The starting design is a 76-residue minibinder that lays its first two helices across the strands and loops of its target, a SWIM-type domain-containing protein from Natrialbaceae.

Target sequence: MAAAESAHDPTAGIDEATLTRDRRGAEQPMGIWRIAERLWGVGSGSGSEYSEYVVDLRAGRCTCDDWMHRGKPGSGQIARCKHSARVLMALGRIRPPADADVDRALEAQRTRWSQ

Starting design: SEEKLEELLFAFAQFLLKYAKPRRDKERRKALKIIYENRDDEEAIKKAFLEKLEEFKKKNGSNEEVEQLIEFVKSV

The predicted pose of the binder on its target:
Amino acid sequence: MAAAESAHDPTAGIDEATLTRDRRGAEQPMGIWRIAERLWGVGSGSGSEYSEYVVDLRAGRCTCDDWMHRGKPGSGQIARCKHSARVLMALGRIRPPADADVDRALEAQRTRWSQ
Amino acid sequence: SEEKLEELLFAFAQFLLKYAKPRRDKERRKALKIIYENRDDEEAIKKAFLEKLEEFKKKNGSNEEVEQLIEFVKSV
């Protein structure tokens, strides 16, 4: 893959691990709801594997294990987890990967929350 | 402030989901319901957070992380 681009381009320098999370955020079924201006709940999984998470858009963090182990300061392996990616896509702040098979709920969420 | 409330809400969510470790999805959702129902009331959230921290200390003993969280909640 091409080397990371300049840090001034918000889409530049997205590494493969972060792109994988963006793809999962676009494709996997997730529900979202607003807790506060920049704090969002995310429901992910099904049946006994269903879990809820909280995304903090101000600080760019999530309560999930992926973020805690791979994204938090000092780790830096990913710029965001799939839950944060989902919320950002729903708000229109980032676009789903061009080749993603976008979850139908995301399209409804984008209609409701972006603009 | 709104920023302070968001910091408090996130810290509470993190505590409920990570440190209290509810074992079932129903218990997990019930724990987060406190946040959802009181999200606009900073004092209610502080009170609920401190109560849960005290419950945790009684069941599991205190540790540095819990004491730091108590001081954080009081400082907000």
């Amino acid at each position: 893959m091409a080397a990371a681009e300049s840090a001034h381009d918000p889409t530049a320098g997205i590494d493969e691990a972060t792109l994988t999370r963006d793809r999962r955020g676009a494709e996997q079924p997730m529900g979202i709801w607003r807790i506060a201006e920049r704090l969002w709940g995310v429901g992910s999984g099904s049946g006994s594997e269903y879990s809820e998470y909280v995304v903090d858009l101000r600080a760019g963090r999530c309560t999930c294990d992926d973020w805690m182990h791979r994204g938090k300061p000092g780790s830096g392996q990913i710029a965001r987890c799939k839950h944060s990616a989902r919320v950002l896509m729903a708000l229109g702040r980032i676009r789903p990967p061009a080749d993603a098979d976008v979850d139908r709920a995301l399209e409804a969420q984008r209609t409701r929350w972006s603009q | 402030s709104e920023e302070k409330l968001e910091e408090l809400l996130f810290a509470f969510a993190q505590f409920l989901l990570k440190y209290a470790k509810p074992r079932r999805d129903k218990e997990r959702r019930k724990a987060l319901k406190i946040i959802y129902e009181n999200r606009d009331d900073e004092e209610a959230i502080k009170k609920a957070f401190l109560e849960k921290l005290e419950e945790f200390k009684k069941k599991n003993g205190s540790n540095e992380e819990v004491e730091q969280l108590i001081e954080f909640v009081k400082s907000v």

On the binder's first helix, Phe10 nestles among target Leu39, Val54, Asp56, Arg61, Cys62 and Thr63, while nearby glutamates pair with target arginines. The second helix covers target Trp33, Ile35, Tyr50 and Glu52. All structures and outcomes here are computed, and none has been confirmed by experiment. Each mutant is made from the best design so far, the incumbent, and compared with it.

Binder Leu9 rests against target Leu39. Might the L9F mutant be expected to bind more poorly?

Result: Yes, poorer binding is expected. The ring keeps the Leu39 contact and also reaches target Ala36, so the contacts alone do not explain the decline.

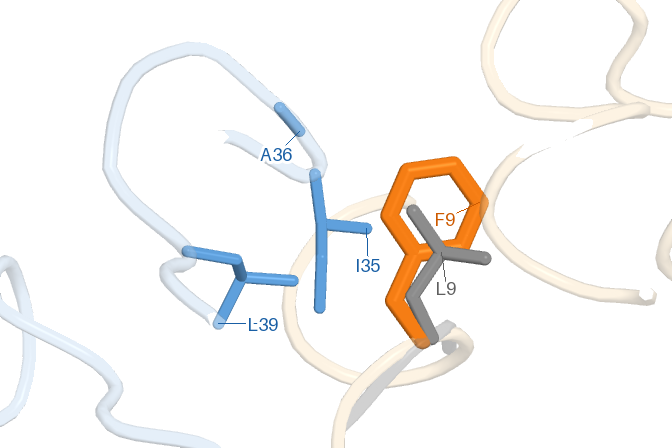
L9F beside target Ile35, Ala36 and Leu39, with the old side chain gray, the new one orange and target residues blue. Here and below, any dashes link polar atoms that lie close in one sampled model; a bond that most other predictions lack is treated as absent in the text.

Binder Phe10 fills its central patch, Lys18 bonds to target Thr63 and Asp65, and Arg39 hydrogen-bonds to the backbone of target Ile35. Where does F10M+K18H+R39K stand relative to the incumbent?

Result: About level in predicted binding, so it is not adopted. Met10 touches everything the ring did, suggesting that another large nonpolar side chain can serve. His18 and Lys39 give up the polar bonds but lie against target Met68 and Ile35, respectively.

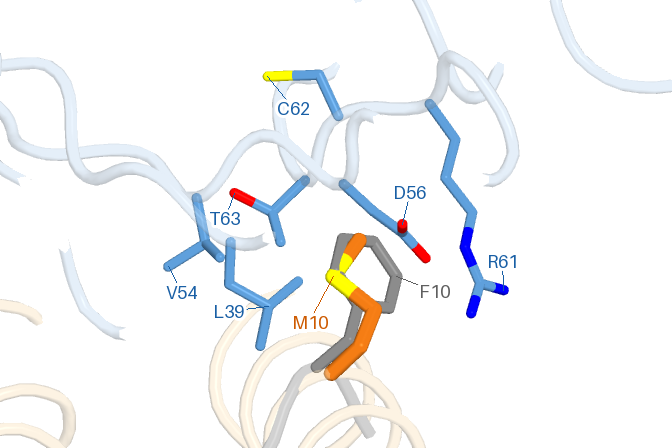
F10M among target Leu39, Val54, Arg61 and Thr63.

Binder Glu3 and Glu6 form salt bridges with target Arg58 and Arg38, next to Phe10's patch. Is E3D+E6A+F10N an upgrade?

Result: No, it is a large predicted downgrade, with no reliable placement on the target. Shortening or removing the acids while making the central residue polar could each do harm, and their effects cannot be separated.

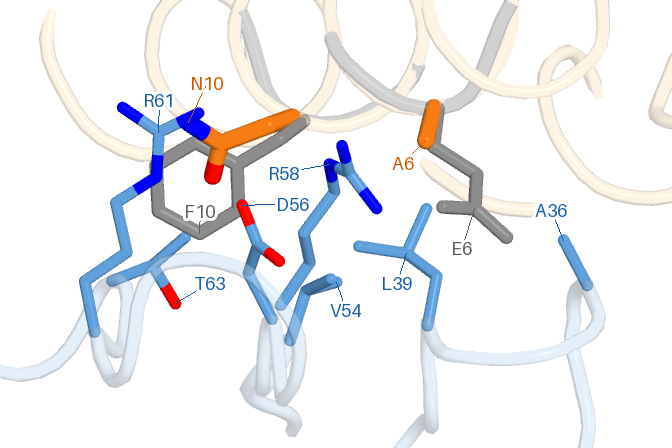
F10N and E6A, overlaid on the earlier pose, near target Ala36, Leu39, Val54 and Arg58.

Binder Glu7 pairs with target Arg61 but sits near the like charge of target Asp56. Would passing over E7V mean missing a better binder?

Result: No, predicted binding declines. Val7 only grazes target Arg58, and binder Glu6 loses packing and a hydrogen bond at target Arg38. The salt bridge to Arg61 probably outweighs the nearby repulsion.

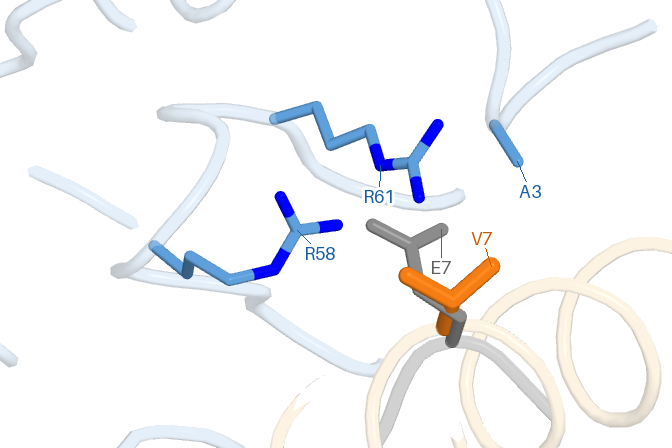
E7V with target Arg58 and Arg61.

Binder Phe10 and Leu17 both touch target Thr63, and Asp25 meets target Tyr50. Is F10E+L17Y+D25G a weaker or stronger partner?

Result: Much weaker, by prediction, and no dependable bound arrangement emerges. Burying a charge near target Asp56 is a plausible cause, though the other swaps may contribute.

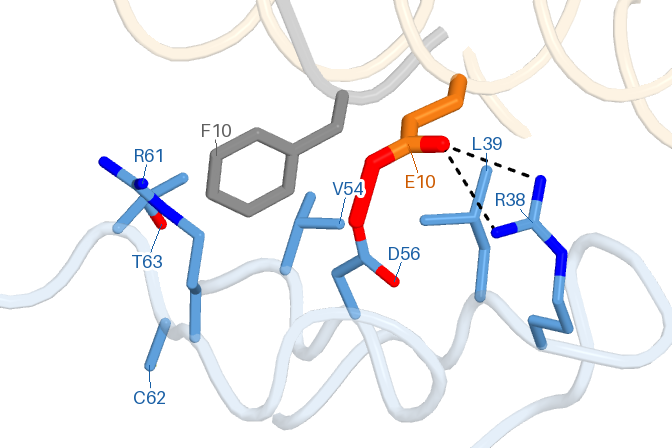
F10E with target Leu39, Val54, Asp56 and Arg61.

Binder Leu32, on the second helix, just brushes target Glu52. Does L32A reduce affinity?

Result: Yes, modelled affinity falls. The binder shifts, leaving Ala32 in faint contact with target Trp33, Arg34 and Ile35, and binder Glu6 loses its hydrogen bond to target Arg38. Leucine's bulk may help seat the helices despite its sparse direct contact.

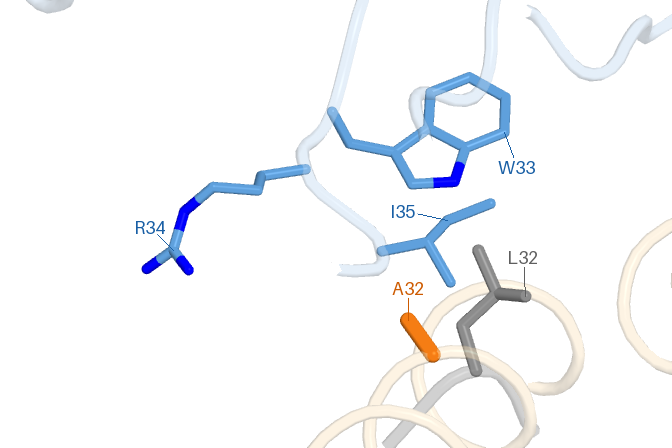
L32A near target Trp33, Arg34 and Ile35, with the old binder overlaid on the mutant's pose.

Binder Leu9 has target Leu39 as its packing partner. Might L9Y be expected to bind more poorly?

Result: Yes, weaker binding is expected. Tyr9 adds contact with target Ile35, but binder Tyr36 and Arg39 lose their hydrogen bonds to the target. With phenylalanine also falling short, an aromatic ring may be too bulky here.

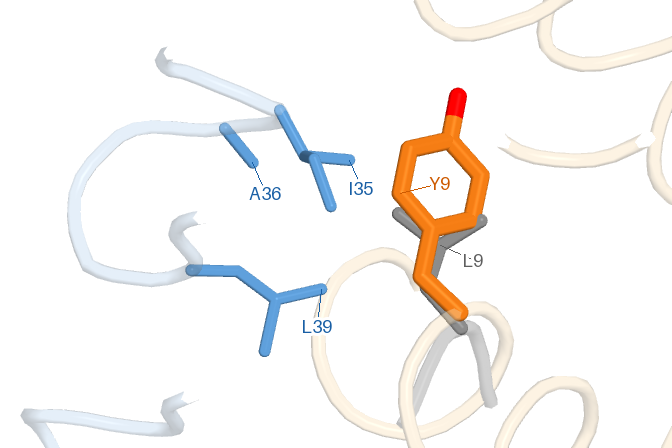
L9Y beside target Ile35, Ala36 and Leu39.

Binder Tyr36 lies against target Trp33 and Ile35 and hydrogen-bonds to target Glu52. Where does Y36R stand against the incumbent?

Result: Ahead in predicted binding, and it becomes the incumbent. Arg36 stays against Trp33 and forms a salt bridge with Glu52, a charge pairing that likely explains the gain. Binder Arg28 and Arg29 also pick up hydrogen bonds to the target backbone at Ser48 and Gly47.

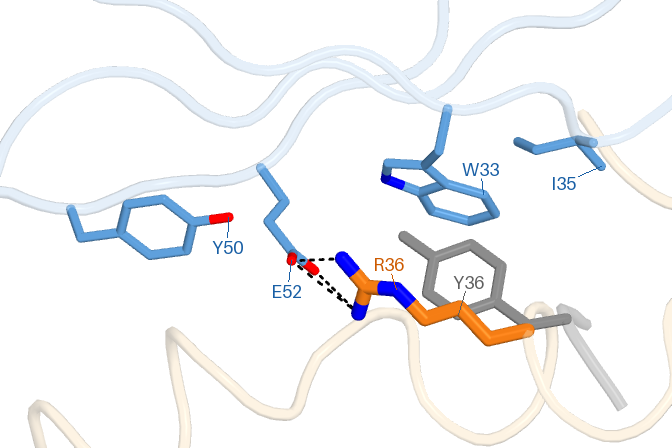
Y36R with target Trp33, Ile35, Tyr50 and Glu52.

Binder Leu32 now sits against target Trp33 and Glu52. Is L32M an upgrade?

Result: No, it is a predicted downgrade. Met32 trades Trp33 for target Val54, and binder Arg28 loses its bond to target Ser48. In this setting, the new contact apparently does not repay those losses.

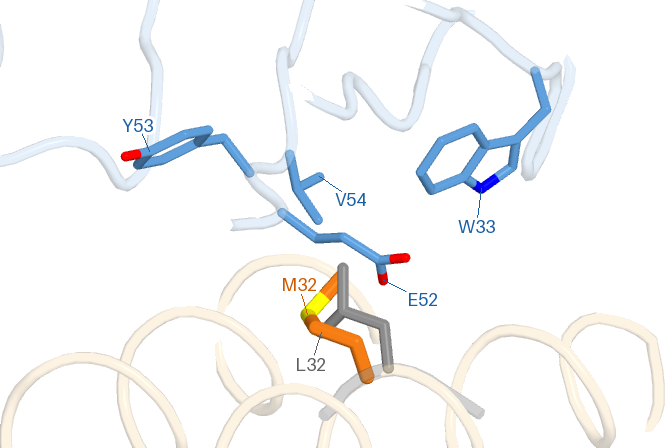
L32M among target Trp33, Glu52, Tyr53 and Val54.

Binder Phe10 holds the central patch, Arg28 bonds to target Ser48, and Leu32 meets target Trp33 and Glu52. Would discarding F10I+R28N+L32R mean missing a better binder?

Result: No, computed binding drops sharply, and the binder cannot be placed with confidence. Isoleucine may cover the patch poorly, asparagine may lack reach, and arginine may not suit a packing position, but no swap is isolated.

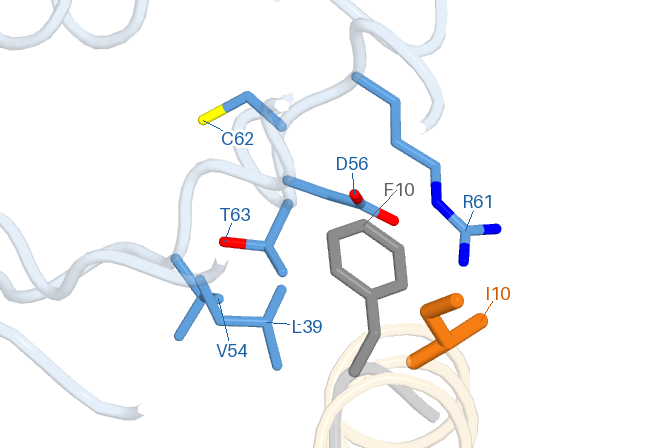
F10I, overlaid on the earlier pose, among target Leu39, Val54, Arg61 and Thr63.

Binder Gln68, on the fourth helix, has no lasting contact with the target. Is Q68E a weaker or stronger partner?

Result: Neither, by prediction, and the incumbent stays. Glu68 also remains clear of the target, which probably explains why its charge matters little.

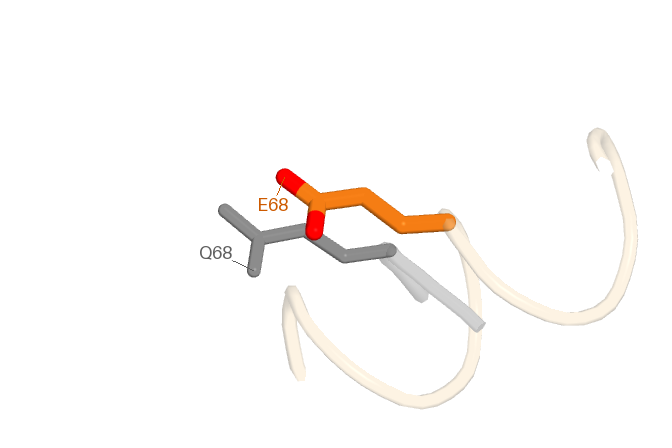
Q68E, with no target residue near enough to draw.

Binder Gln14 skims target Thr63 and Met68, Pro22 sits in a loop off the interface, and Arg36 engages target Trp33 and Glu52. Does Q14Y+P22G+R36L reduce affinity?

Result: Yes, predicted affinity falls steeply. Tyr14 rests on Met68, while Leu36 touches target Ile35 and cannot pair with Glu52. The backbone bonds gained with Y36R also vanish. Losing that network is a likely cause, though glycine may loosen the loop too.

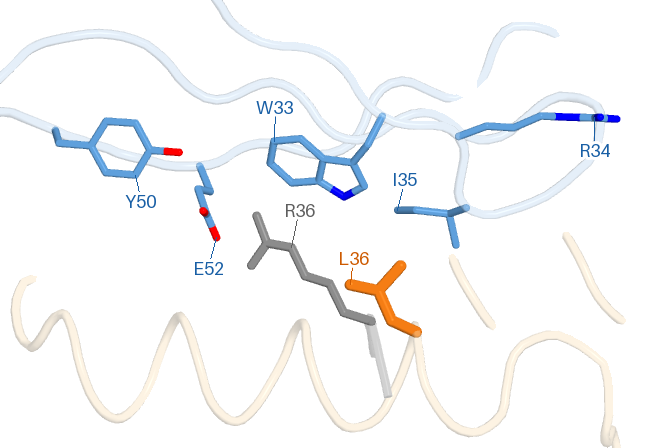
R36L with target Trp33, Ile35 and Glu52.

Binder Gln14 lightly touches target Thr63 and Met68, Leu17 lies against target Glu52 and Thr63, and Arg24 has no regular target partner. Might Q14N+L17S+R24K be expected to bind more poorly?

Result: No, it is expected to bind better, and all three swaps join Y36R in the incumbent. Asn14 settles against Thr63, Ser17 hydrogen-bonds to that residue's backbone, and Lys24 pairs with target Asp65. Binder Glu2 and Glu6 gain bonds to the backbone of target Glu37. Together these seem to outweigh contacts lost at target Trp33, Gly47 and Ser48.

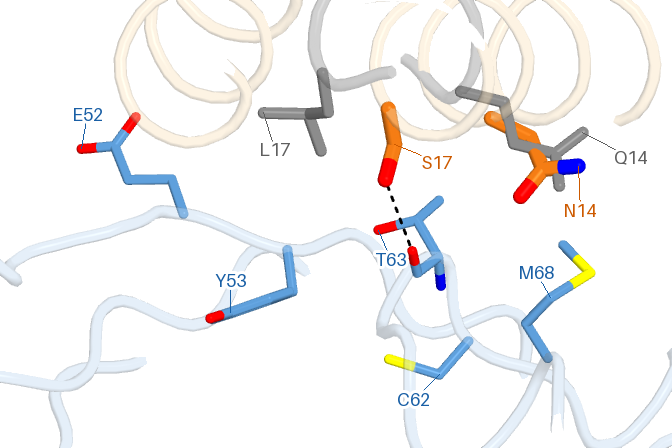
L17S and Q14N near target Glu52, Thr63 and Met68.

Binder Phe10 and Ala13 both touch target Val54, while Arg29 meets target Tyr50 and Glu52. Where does F10D+A13R+R29E stand relative to the incumbent?

Result: Far behind in predicted binding, with no trustworthy docked structure. The swaps would put charges against a nonpolar surface and an acid beside Glu52, any of which could disrupt the interface.

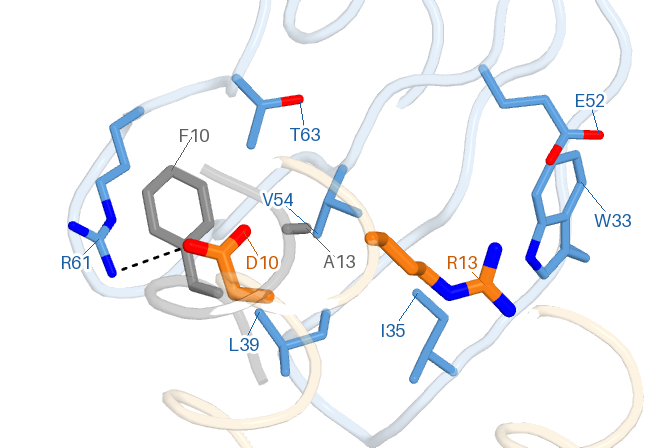
F10D and A13R with target Ile35, Leu39, Val54 and Thr63.

Binder Glu3 touches target Arg58, Phe10 occupies its usual patch, and Arg28 now contacts target Tyr53 and Asp65. Is E3T+F10E+R28V an upgrade?

Result: No, a downgrade is predicted, and the binder moves. Thr3 has no stable contact, Glu10 touches only target Ala36 and Leu39, and Val28 meets target Tyr53 and Thr63 without the salt bridge to Asp65. The shift may reflect how poorly the central patch accepts an acid.

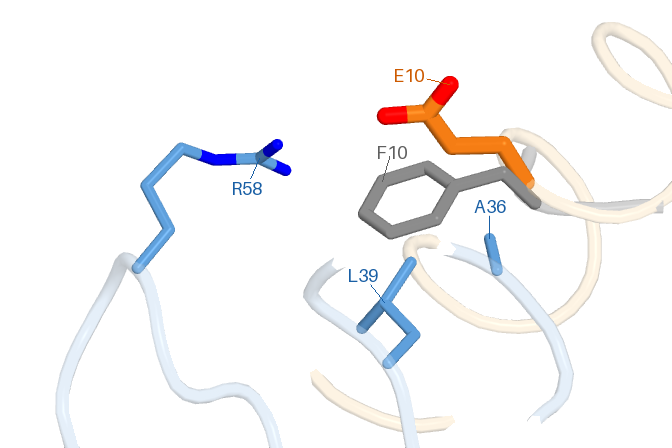
F10E near target Ala36, Leu39 and Arg58, with the old binder overlaid on the mutant's pose.

Binder Glu6 hydrogen-bonds to the backbone of target Glu37 and Arg38 and pairs with target Arg58, though it lies near Glu37's negative charge. Would skipping E6I mean missing a better binder?

Result: No, predicted binding declines greatly. Ile6 touches only target Leu39, and binder Glu2, Glu3 and Leu9 lose contacts as well. The carboxylate probably pins this end of the helix through bonds that isoleucine cannot make.

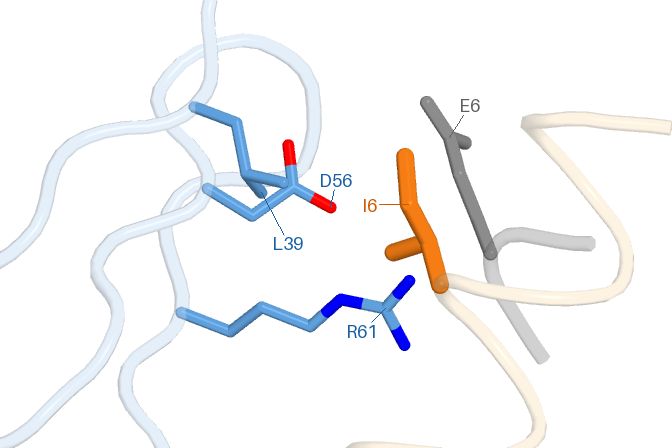
E6I near target Leu39, Asp56 and Arg61, with the old binder overlaid on the mutant's pose.

Binder Ala13 touches target Val54, Arg29 meets target Tyr50 and Glu52, and Leu32 now spans target Trp33, Ile35, Glu52 and Val54. Is A13V+R29K+L32M a weaker or stronger partner?

Result: Stronger, as modelled, and it becomes the incumbent. Val13 reaches target Thr63 as well as Val54, perhaps filling spare room. Lys29 stays against Tyr50 and Glu52, Met32 covers Trp33, Ile35 and Val54, and binder Arg28 exchanges its salt bridge for hydrogen bonds to target Ser51 and Glu52. L32M alone was unfavorable earlier, so either its surroundings now suit it or the other swaps compensate.

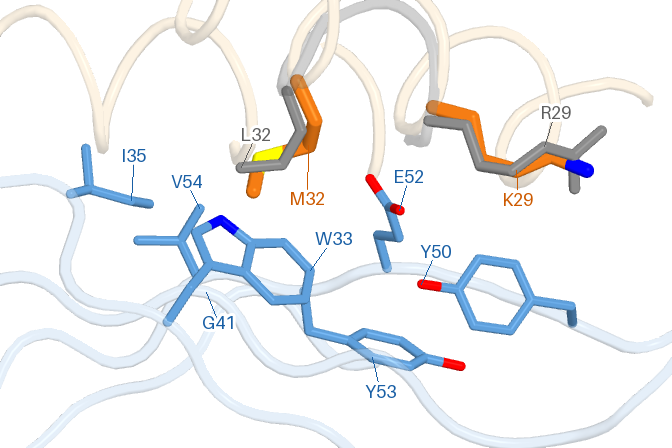
L32M and R29K with target Trp33, Ile35, Tyr50, Glu52 and Val54.

Binder Asp25 hydrogen-bonds to target Ser51. Does D25K reduce affinity?

Result: No, predicted affinity holds about steady, and the incumbent stays. Lys25 still touches Ser51 but replaces the hydrogen bond with a salt bridge to target Glu49, apparently an even trade.

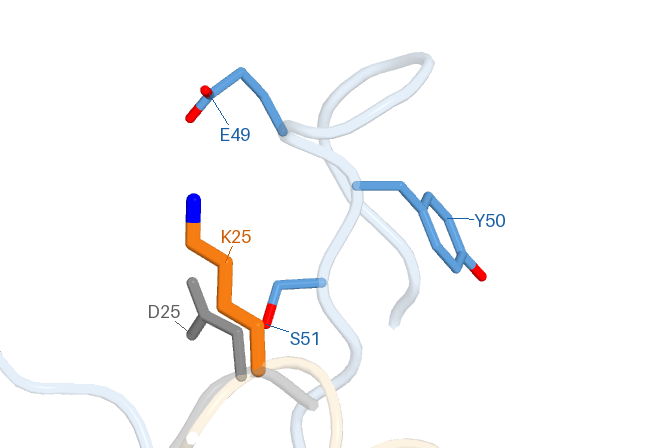
D25K beside target Glu49, Tyr50 and Ser51.

Binder Asp25 bonds to target Ser51, whereas Phe49, on the third helix, and Gln68 lie off the interface. Might D25K+F49A+Q68E be expected to bind more poorly?

Result: Yes, poorer binding is expected. Lys25 again pairs with target Glu49, while binder Glu6 loses packing against target Arg38. Since D25K and Q68E were each about neutral alone, suspicion falls on F49A, which may weaken the binder's own core, but it was never tried by itself.

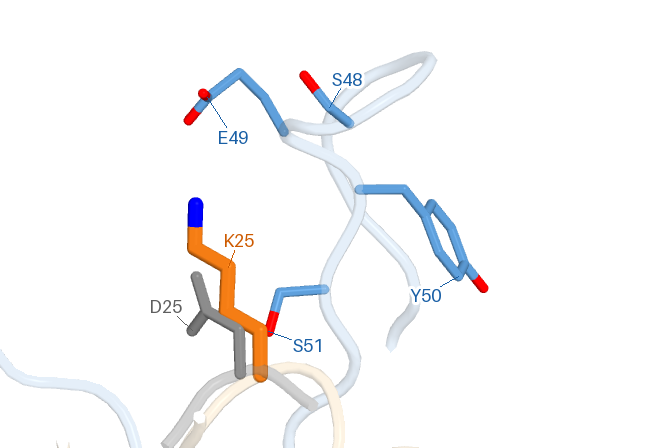
D25K with target Ser48, Glu49, Tyr50 and Ser51.

The best design overall carries A13V+Q14N+L17S+R24K+R29K+L32M+Y36R. It is predicted to bind far better than the starting design, with a confidently modelled interface.

Final design: SEEKLEELLFAFVNFLSKYAKPRKDKERKKAMKIIRENRDDEEAIKKAFLEKLEEFKKKNGSNEEVEQLIEFVKSV

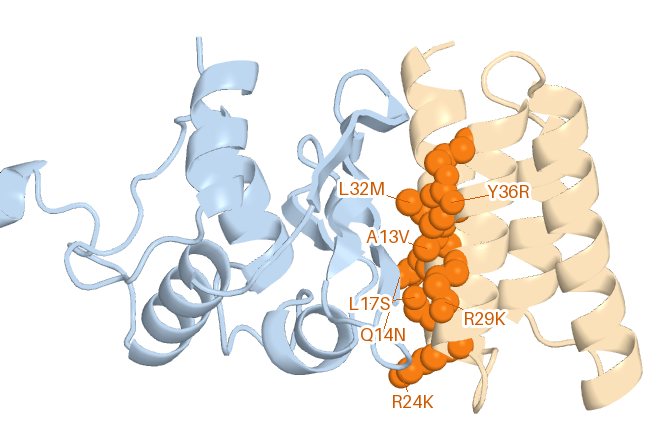
The whole final complex, with the target pale blue, the binder pale orange and side chains that differ from the start as orange spheres.

The predictions favor a nonpolar center ringed by well-matched polar groups. Binder position 10 wants a large hydrophobic side chain over target Leu39 and Val54: phenylalanine, or possibly methionine. Around it, leucine is preferred to an aromatic at 9, valine fits at 13, and 32 takes leucine or, in the right company, methionine.

At the rim, they favor glutamates at binder positions 6 and 7, facing the backbone of the target's Glu37 loop and its arginines, and arginine at 36, facing target Glu52. Small polar residues at 14 and 17 near target Thr63, with lysine at 24 near target Asp65, are favored as a group. Positions 25 and 68 tolerate the charge changes tried.

The predictions argue against replacing binder Glu6 or Glu7 with nonpolar residues and against shrinking 32 to alanine. On the less direct evidence of combined swaps, they also discourage a polar, acidic or beta-branched residue at 10, losing the positive charge at 36, and trimming the binder's Phe49.